The target was a bacterial carrier domain-containing protein.

Target sequence: MLEKVRGIAADVLQVGTGEITPQSSTETIEGWDSLRHLSLILAFEQEFGVQFEPEDIDSMNSVERIVGVLEAKLDHRA

Starting nanobody, numbered sequentially along the chain: DVQLVESGGGSVQAGGSLRLSCAASGRTSSILLMAWFRQAPGKEREFVVAILLRNGYPSYADSVKGRFTISVDNAKDTVYLQMNSLKPEDTAVYYCAALSMPNVNNLDFFYWGLGTQVTVSS

A model of the two together, with the target as the first chain:
């Protein structure tokens, strides 16, 4: 899960995968602006086949938070 | 393809309000995100606000937070931008844009409207 999330985030945010850590966030990655944040949300919805609620999106402000939301949504589908 | 038509632009004095509309037509079921951008004379186009059509989640540029509100009517494939407390620096052509697919490089275009002029006088 984490490695796939890191790869997608690196591609959308246009940084190297090595620059993405679980602690990477909207405050630590310069290119993670408001528009790219929404693009990232859409990319995860498509890749994992999930739909995020507004409450989920509000909490998805770091890589580790994103992984947590994804794990919770996918556990109920697997 | 998607066509976008803006309306609601005009002239208003500082402190006033305007409401912009953007109606989407064509293959609207493929639209994932709609946004407003603006361009003042001699400046680069800048992001104002975007909204996810599926759940109505908005993301605002800092310069407009608390003053502008985006909303969507999914039944009409139309987004609205309520602009309150307008300032002369909000003067620009406002463009509606739509994204049908996320892309790694963001090089797959939003569809674009022709724009609507907003003028705020001091």
């Amino acid at each position: 899960m984490l490695e796939k999330v890191r790869g997608i985030a690196a591609d959308v945010l246009q940084v190297g995968t090595g620059e993405i850590t679980p602690q990477s966030s909207t405050e630590t990655i310069e290119g993670w602006d408001s528009l790219r944040h929404l693009s990232l949300i859409l990319a995860f919805e498509q890749e994992f086949g999930v739909q995020f609620e507004p409450e989920d999106i509000d909490s998805m402000n770091s890589v580790e938070r994103i992984v947590g939301v994804l794990e919770a949504k996918l556990d109920h589908r697997a | 393809d998607v066509q976008l038509v803006e309306s609601g632009g005009g002239s208003v004095q500082a402190g006033g309000s305007l409401r912009l509309s953007c109606a989407a037509s064509g293959r609207t079921s493929s639209i994932l995100l709609m946004a407003w951008f603006r361009q003042a004379p001699g400046k680069e186009r800048e992001f104002v606000v975007a909204i996810l059509l599926r759940n109505g989640y908005p993301s605002y540029a800092d310069s407009v937070k608390g003053r502008f509100t985006i909303s969507v009517d999914n039944a009409k494939d139309t987004v609205y931008l309520q602009m309150n407390s307008l300032k002369p620096e909000d003067t620009a052509v406002y463009y509606c844009a739509a994204l049908s697919m996320p892309n790694v490089n963001n090089l797959d275009f939003f569809y674009w409207g022709l724009g609507t002029q907003v003028t705020v006088s001091s």

None of these binders was made or assayed, so all structures and binding effects are computed predictions.

## Design 1

The nanobody's Ser59, in CDR2, was changed to Asn. The serine had rested against target Ser34 and Leu38. Put simply, the substitution was predicted to make the binder stick more tightly, and this became the incumbent, the best design so far. Asn59 kept both contacts and added a hydrogen bond to the backbone of target Ser34. That extra reach probably outweighed a lost contact between binder Asn55 and target Pro54.

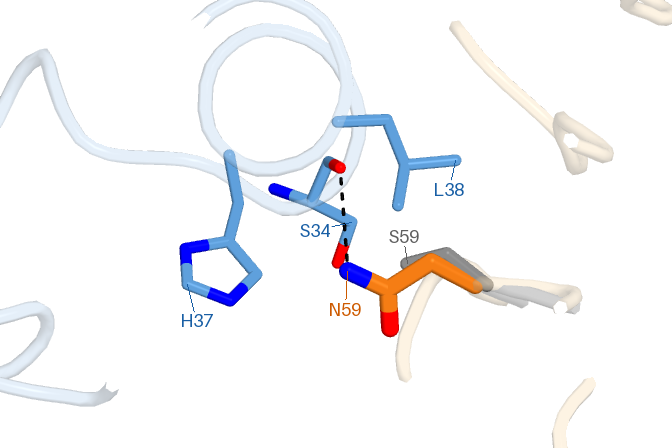
Ser59 to Asn near target Ser34, His37 and Leu38, with the old side chain gray, the new one orange and target residues blue. In every panel, a dashed line is a polar contact in that particular model; some don't hold up in repeat predictions, and the text doesn't count them.

## Design 2

Leu32 to Phe in CDR1 was paired with Phe110 to Arg in CDR3. The old residues had touched target Leu42 and Leu35, respectively. The modeled complex suggested looser binding, so the incumbent stayed. Phe32 still met Leu42, but Arg110 found no steady partner. A charged side chain may have been a poor neighbor for leucine, though either substitution could have been responsible.

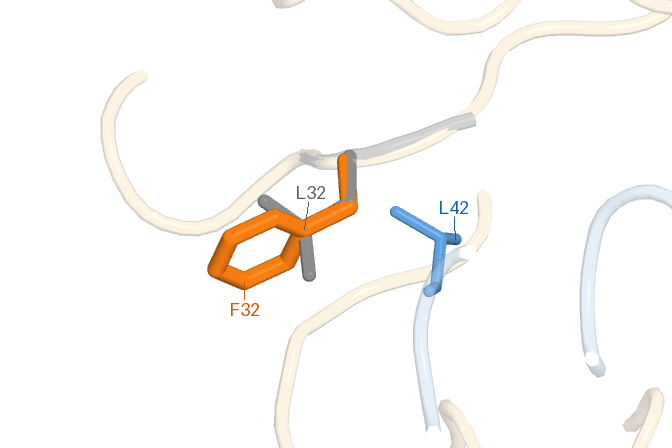
Leu32 to Phe beside target Leu42.

## Design 3

Binder Leu32, lying against target Leu42, was next changed to Pro. In a word, the prediction was neutral, and the substitution was not kept. Proline preserved the contact, suggesting that a compact nonpolar ring was enough here.

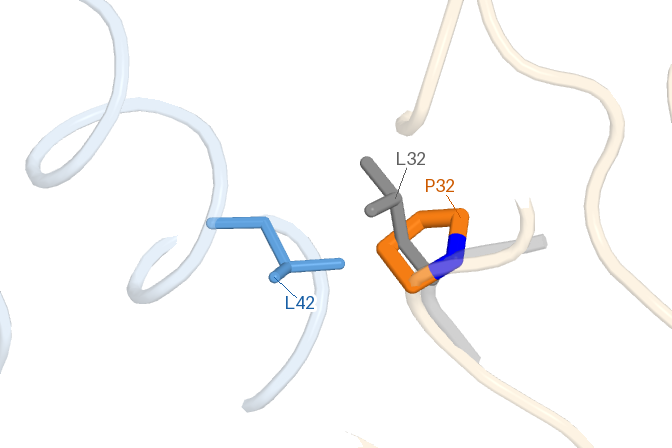
Leu32 to Pro beside target Leu42.

## Design 4

Leu52 to Tyr and Asn59 to His came together in CDR2. Leu52 had nestled against target Leu38, Ile41 and Leu42, while Asn59 held its backbone bond to target Ser34. The pair was predicted to make the binder stick far less tightly and was dropped. No reliable binding arrangement emerged. Either ring might have crowded the target helix.

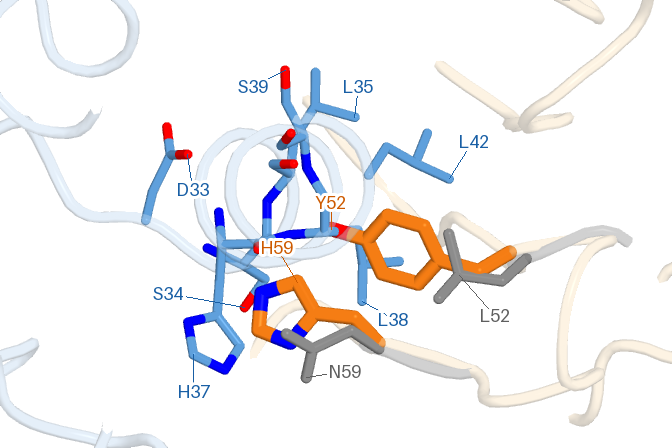
Leu52 to Tyr and Asn59 to His, laid onto the earlier design's pose near target Ser34, Leu38 and Leu42.

## Design 5

This design combined Leu33 to Gly in CDR1 with Ala50 to His in CDR2. Leu33 had covered target Leu35, Leu38 and Leu42, and Ala50 had grazed the first two. Modeling pointed to much looser binding, leaving the incumbent in place. The complex could not be placed with confidence. Glycine may have left a hydrophobic gap, or histidine may have lacked room.

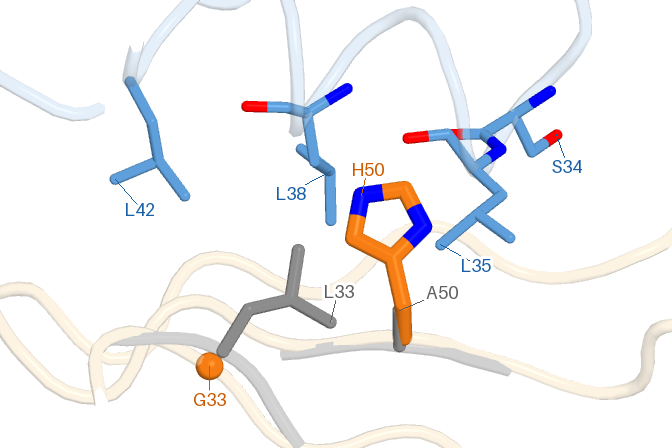
Leu33 to Gly and Ala50 to His, laid onto the earlier design's pose near target Leu35, Leu38 and Leu42.

## Design 6

Leu33 to Ile accompanied Tyr57 to Ser. Leu33 had met those same three target leucines, while Tyr57, in CDR2, had lain across target Leu38, Pro54, Ile57 and Asp58, hydrogen bonding to the aspartate. The computed verdict was far worse, and neither was kept. There was no trustworthy pose to inspect. Losing the ring was the more drastic chemical change, but this pair could not separate the two effects.

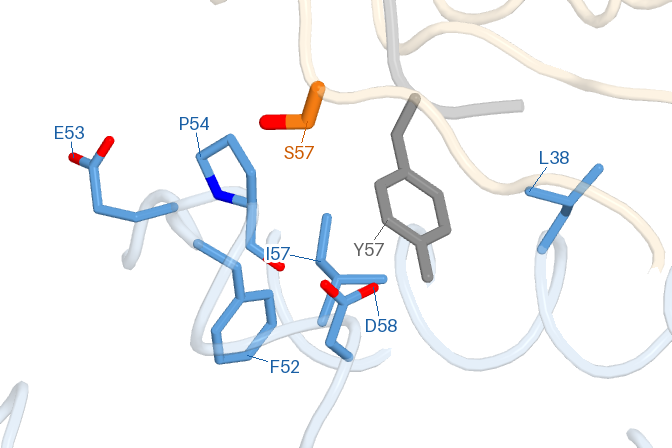
Tyr57 to Ser near target Leu38, Pro54, Ile57 and Asp58.

## Design 7

Binder Asn59, which touched target Ser34 and Leu38 and bonded to the former's backbone, became Tyr. This was predicted to weaken the grip greatly, so Asn stayed. Tyr59 kept both neighbors and reached target His37, but lost the hydrogen bond. Binder Leu33 also lost target Leu42, binder Tyr57 lost target Leu38, and binder Asn55 lost its backbone bond to target Phe52. The bulky ring probably shifted the whole interface.

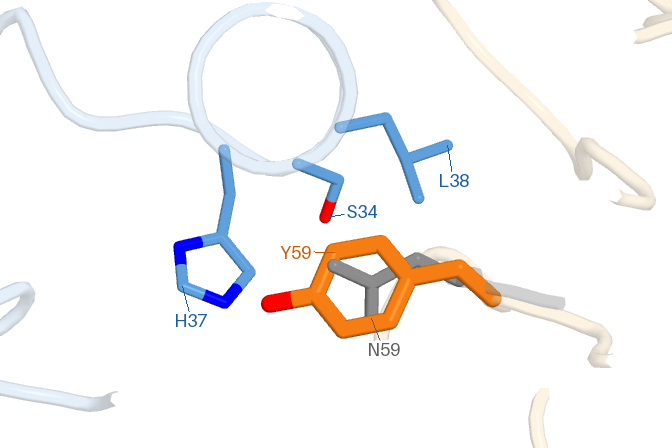
Asn59 to Tyr near target Ser34, His37 and Leu38.

## Design 8

Tyr57 to Ser was tried alone, replacing the residue that spanned target Leu38, Pro54, Ile57 and Asp58. The model indicated far looser binding than the incumbent's, and the design was discarded. Again no convincing pose appeared. Serine was presumably too small to cover the patch or reach Asp58. This substitution could therefore have accounted for design 6, leaving the effect of Leu33 to Ile unknown.

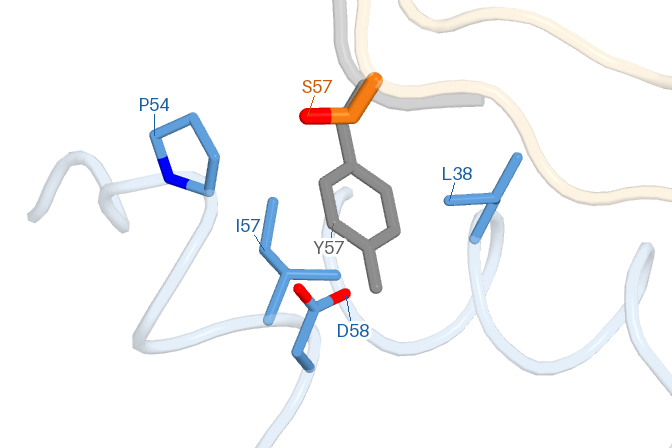
Tyr57 to Ser amid target Leu38, Pro54, Ile57 and Asp58.

## Design 9

Tyr57 to Phe removed just the hydroxyl that had bonded to target Asp58. Summed up in a word, the prediction was worse, and Tyr was retained. The ring still sat on target Leu38, Pro54 and Ile57 but no longer engaged Asp58. Since the predicted loss was smaller than with serine, both ring and hydroxyl appeared to contribute.

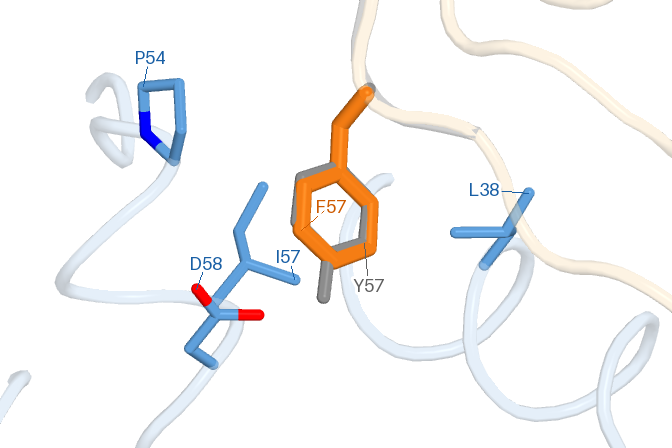
Tyr57 to Phe near target Leu38, Pro54, Ile57 and Asp58.

## Design 10

Ile51, a CDR2 residue that only brushed target Leu38, became Tyr. Put simply, the binder was predicted to stick much less tightly, and the incumbent stood. Tyr51 made no lasting target contact, and binder Tyr60 lost its backbone hydrogen bond to target Ser34. The larger side chain may have disturbed the support for CDR2, though the contacts alone did not explain so large a drop.

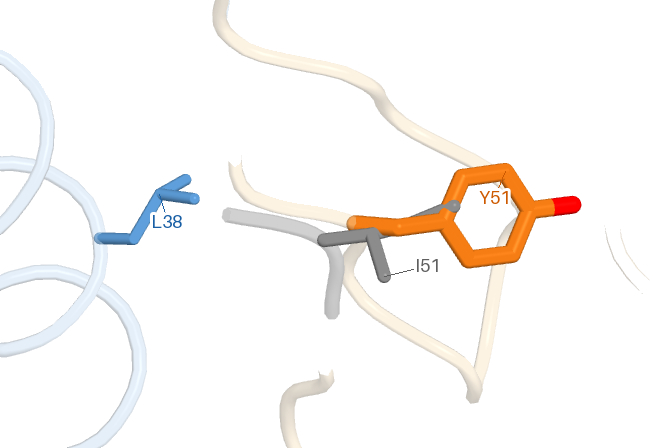
Ile51 to Tyr near target Leu38.

## Design 11

Asn55 to Gln lengthened a CDR2 side chain that hydrogen bonded to the backbone of target Phe52. The modeled complex suggested tighter binding, making this the new incumbent. Gln55 kept that bond, added another to target Glu45 and leaned on target Ile57. The extra methylene probably let the amide bridge two polar partners.

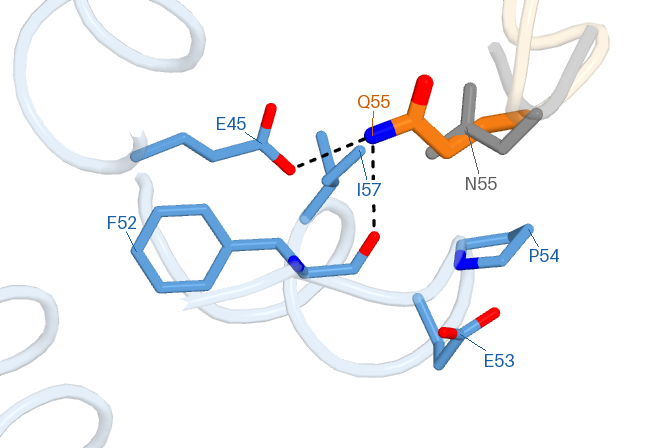
Asn55 to Gln near target Glu45, Phe52 and Ile57.

## Design 12

Leu32 to Pro returned alongside Phe109 to Ser in CDR3. The old residues had contacted target Leu42 and Leu35, respectively. In a word, the prediction was better, and both were carried forward in a new incumbent. Pro32 still touched Leu42, while Ser109 had no consistent target contact, so the contacts did not explain the gain. Proline's earlier neutrality hinted at a role for Ser109, but that was on a different background and Ser109 was never tried alone.

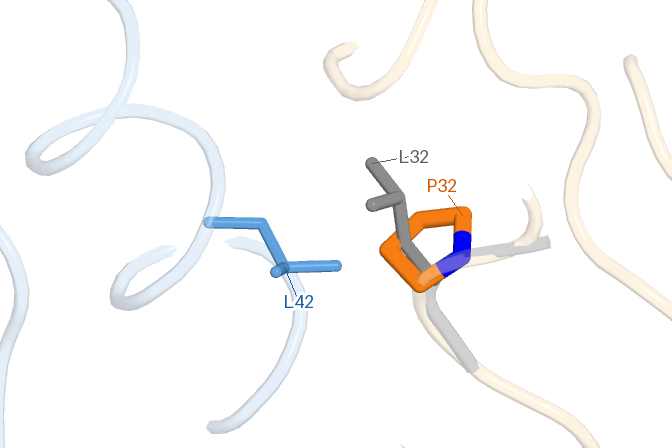
Leu32 to Pro next to target Leu42.

## Design 13

Asn105 to Ile and Phe110 to Ser were combined in CDR3. Asn105 had skimmed target Asp11 and Val12, and Phe110 had lightly touched target Leu35. The binder was predicted to stick less tightly, so neither was adopted. Ile105 settled against Asp11 and Val12, but Ser110 made no steady contact, and binder Tyr60 lost its backbone bond to target Ser34. As in design 2, losing Phe110 may have mattered, although neither design isolated it.

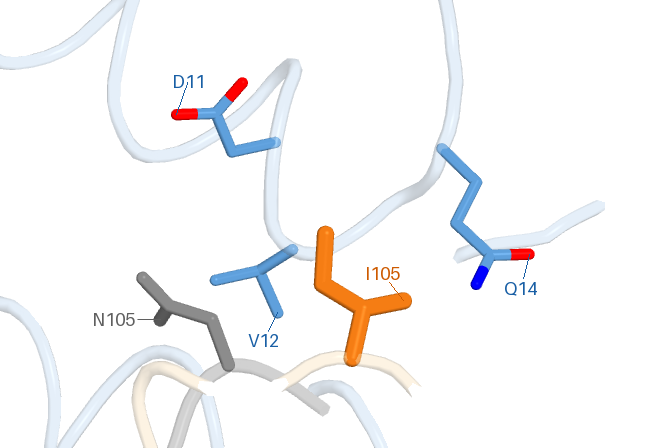
Asn105 to Ile near target Asp11, Val12 and Gln14, with the old binder laid onto the new pose.

## Design 14

Binder Tyr57, still on target Leu38, Pro54 and Ile57 and bonded to Asp58, became Met. Modeling suggested looser binding, and the incumbent remained. Met57 held Pro54 and Ile57 but lost Leu38 and the hydrogen bond. A flexible nonpolar chain apparently could not replace a broad ring with a polar tip.

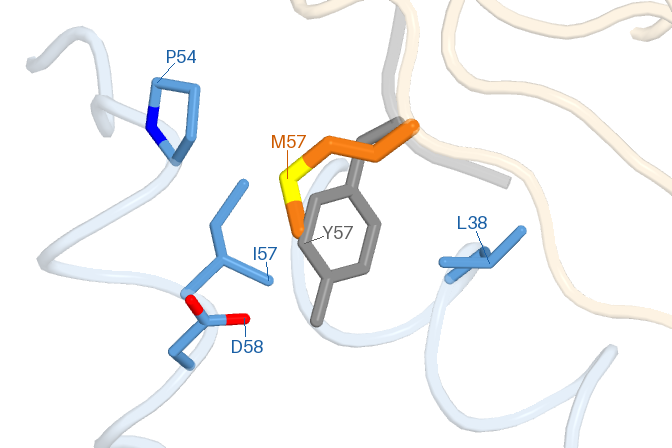
Tyr57 to Met near target Leu38, Pro54, Ile57 and Asp58.

## Design 15

Met101 to Lys altered a CDR3 residue with no regular target contact. The computed verdict was neutral, and Met stayed. Lysine also stayed clear of the target, which probably explained the tolerance. Binder Phe37 lost its contact with target Leu35 at no evident cost.

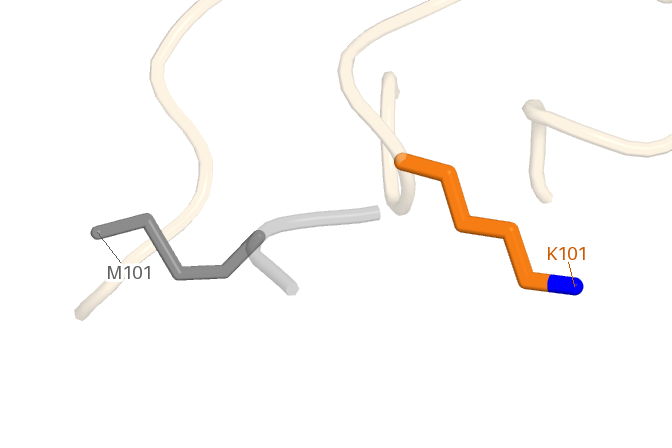
Met101 to Lys, with the old binder laid onto the new pose and no target residue close enough to draw.

## Design 16

Ile31 to Val shortened a CDR1 side chain that had no steady partner on the target. The binder was predicted to stick about as before, so the incumbent was unchanged. Valine made no contact either, as expected for a conservative swap off the binding surface.

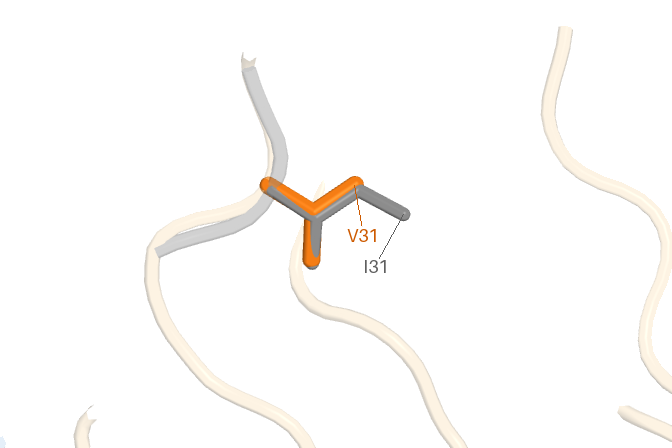
Ile31 to Val, with no target residue close enough to draw.

## Design 17

Tyr57 to Thr replaced the ring lying on target Leu38, Pro54 and Ile57 and the hydroxyl bonded to Asp58. The modeled complex indicated looser binding, and Tyr was kept. Thr57 reached only target Ile57, while binder Phe37 lost target Leu35 and binder Gln55 lost target Pro54. Threonine's hydroxyl probably sat too near the backbone to stand in for tyrosine's.

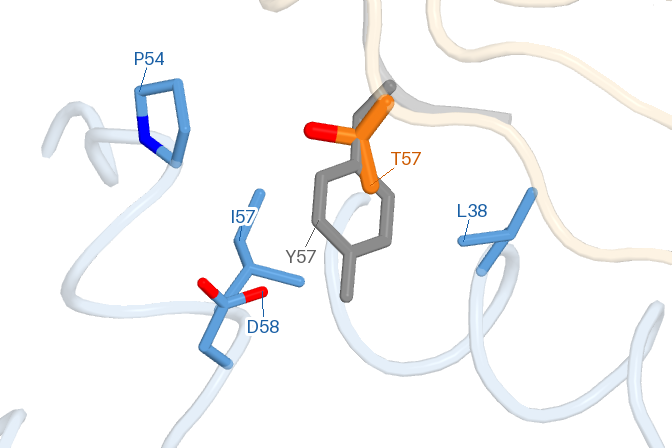
Tyr57 to Thr near target Leu38, Pro54, Ile57 and Asp58.

## What the predictions favored

Design 12 was the best overall, carrying Leu32 to Pro, Asn55 to Gln, Ser59 to Asn and Phe109 to Ser. Its interface was modeled confidently, and its predicted binding was far better than the starting nanobody's.

Final sequence: DVQLVESGGGSVQAGGSLRLSCAASGRTSSIPLMAWFRQAPGKEREFVVAILLRQGYPNYADSVKGRFTISVDNAKDTVYLQMNSLKPEDTAVYYCAALSMPNVNNLDSFYWGLGTQVTVSS

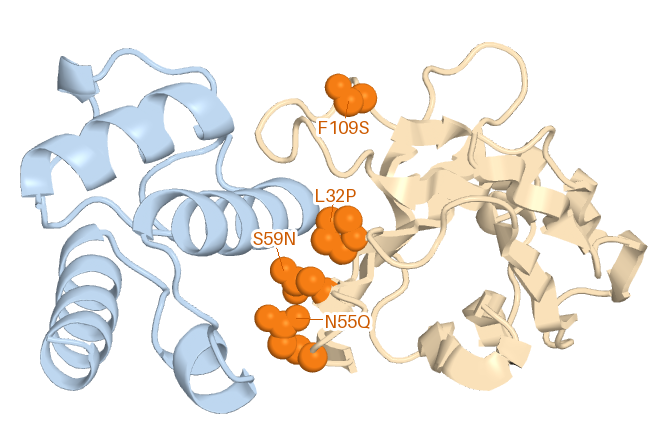
The whole final complex, with the target pale blue, the binder pale orange and side chains that differ from the start as orange spheres.

The predictions favored nonpolar cover over the target's helical Leu35, Leu38, Ile41 and Leu42. Binder Leu33 and Leu52 supplied much of it, helped by Pro32 and framework Phe37 and Phe47. At binder position 57, tyrosine beat every alternative tried, apparently because it both covered target Leu38, Pro54 and Ile57 and bonded to Asp58.

Around that core, the models favored polar side chains of suitable reach. Binder Asn59 bonded to the backbone of target Ser34, and binder Gln55 linked target Glu45 with the Phe52 backbone. Binder Arg54, never varied, formed salt bridges with target Glu45 and Glu53.

The predictions argued against replacing binder Tyr57 or putting a bulky tyrosine at 51 or 59. Paired substitutions also counseled caution, less conclusively, about rings at 50 or 52, glycine at 33 and loss of Phe110.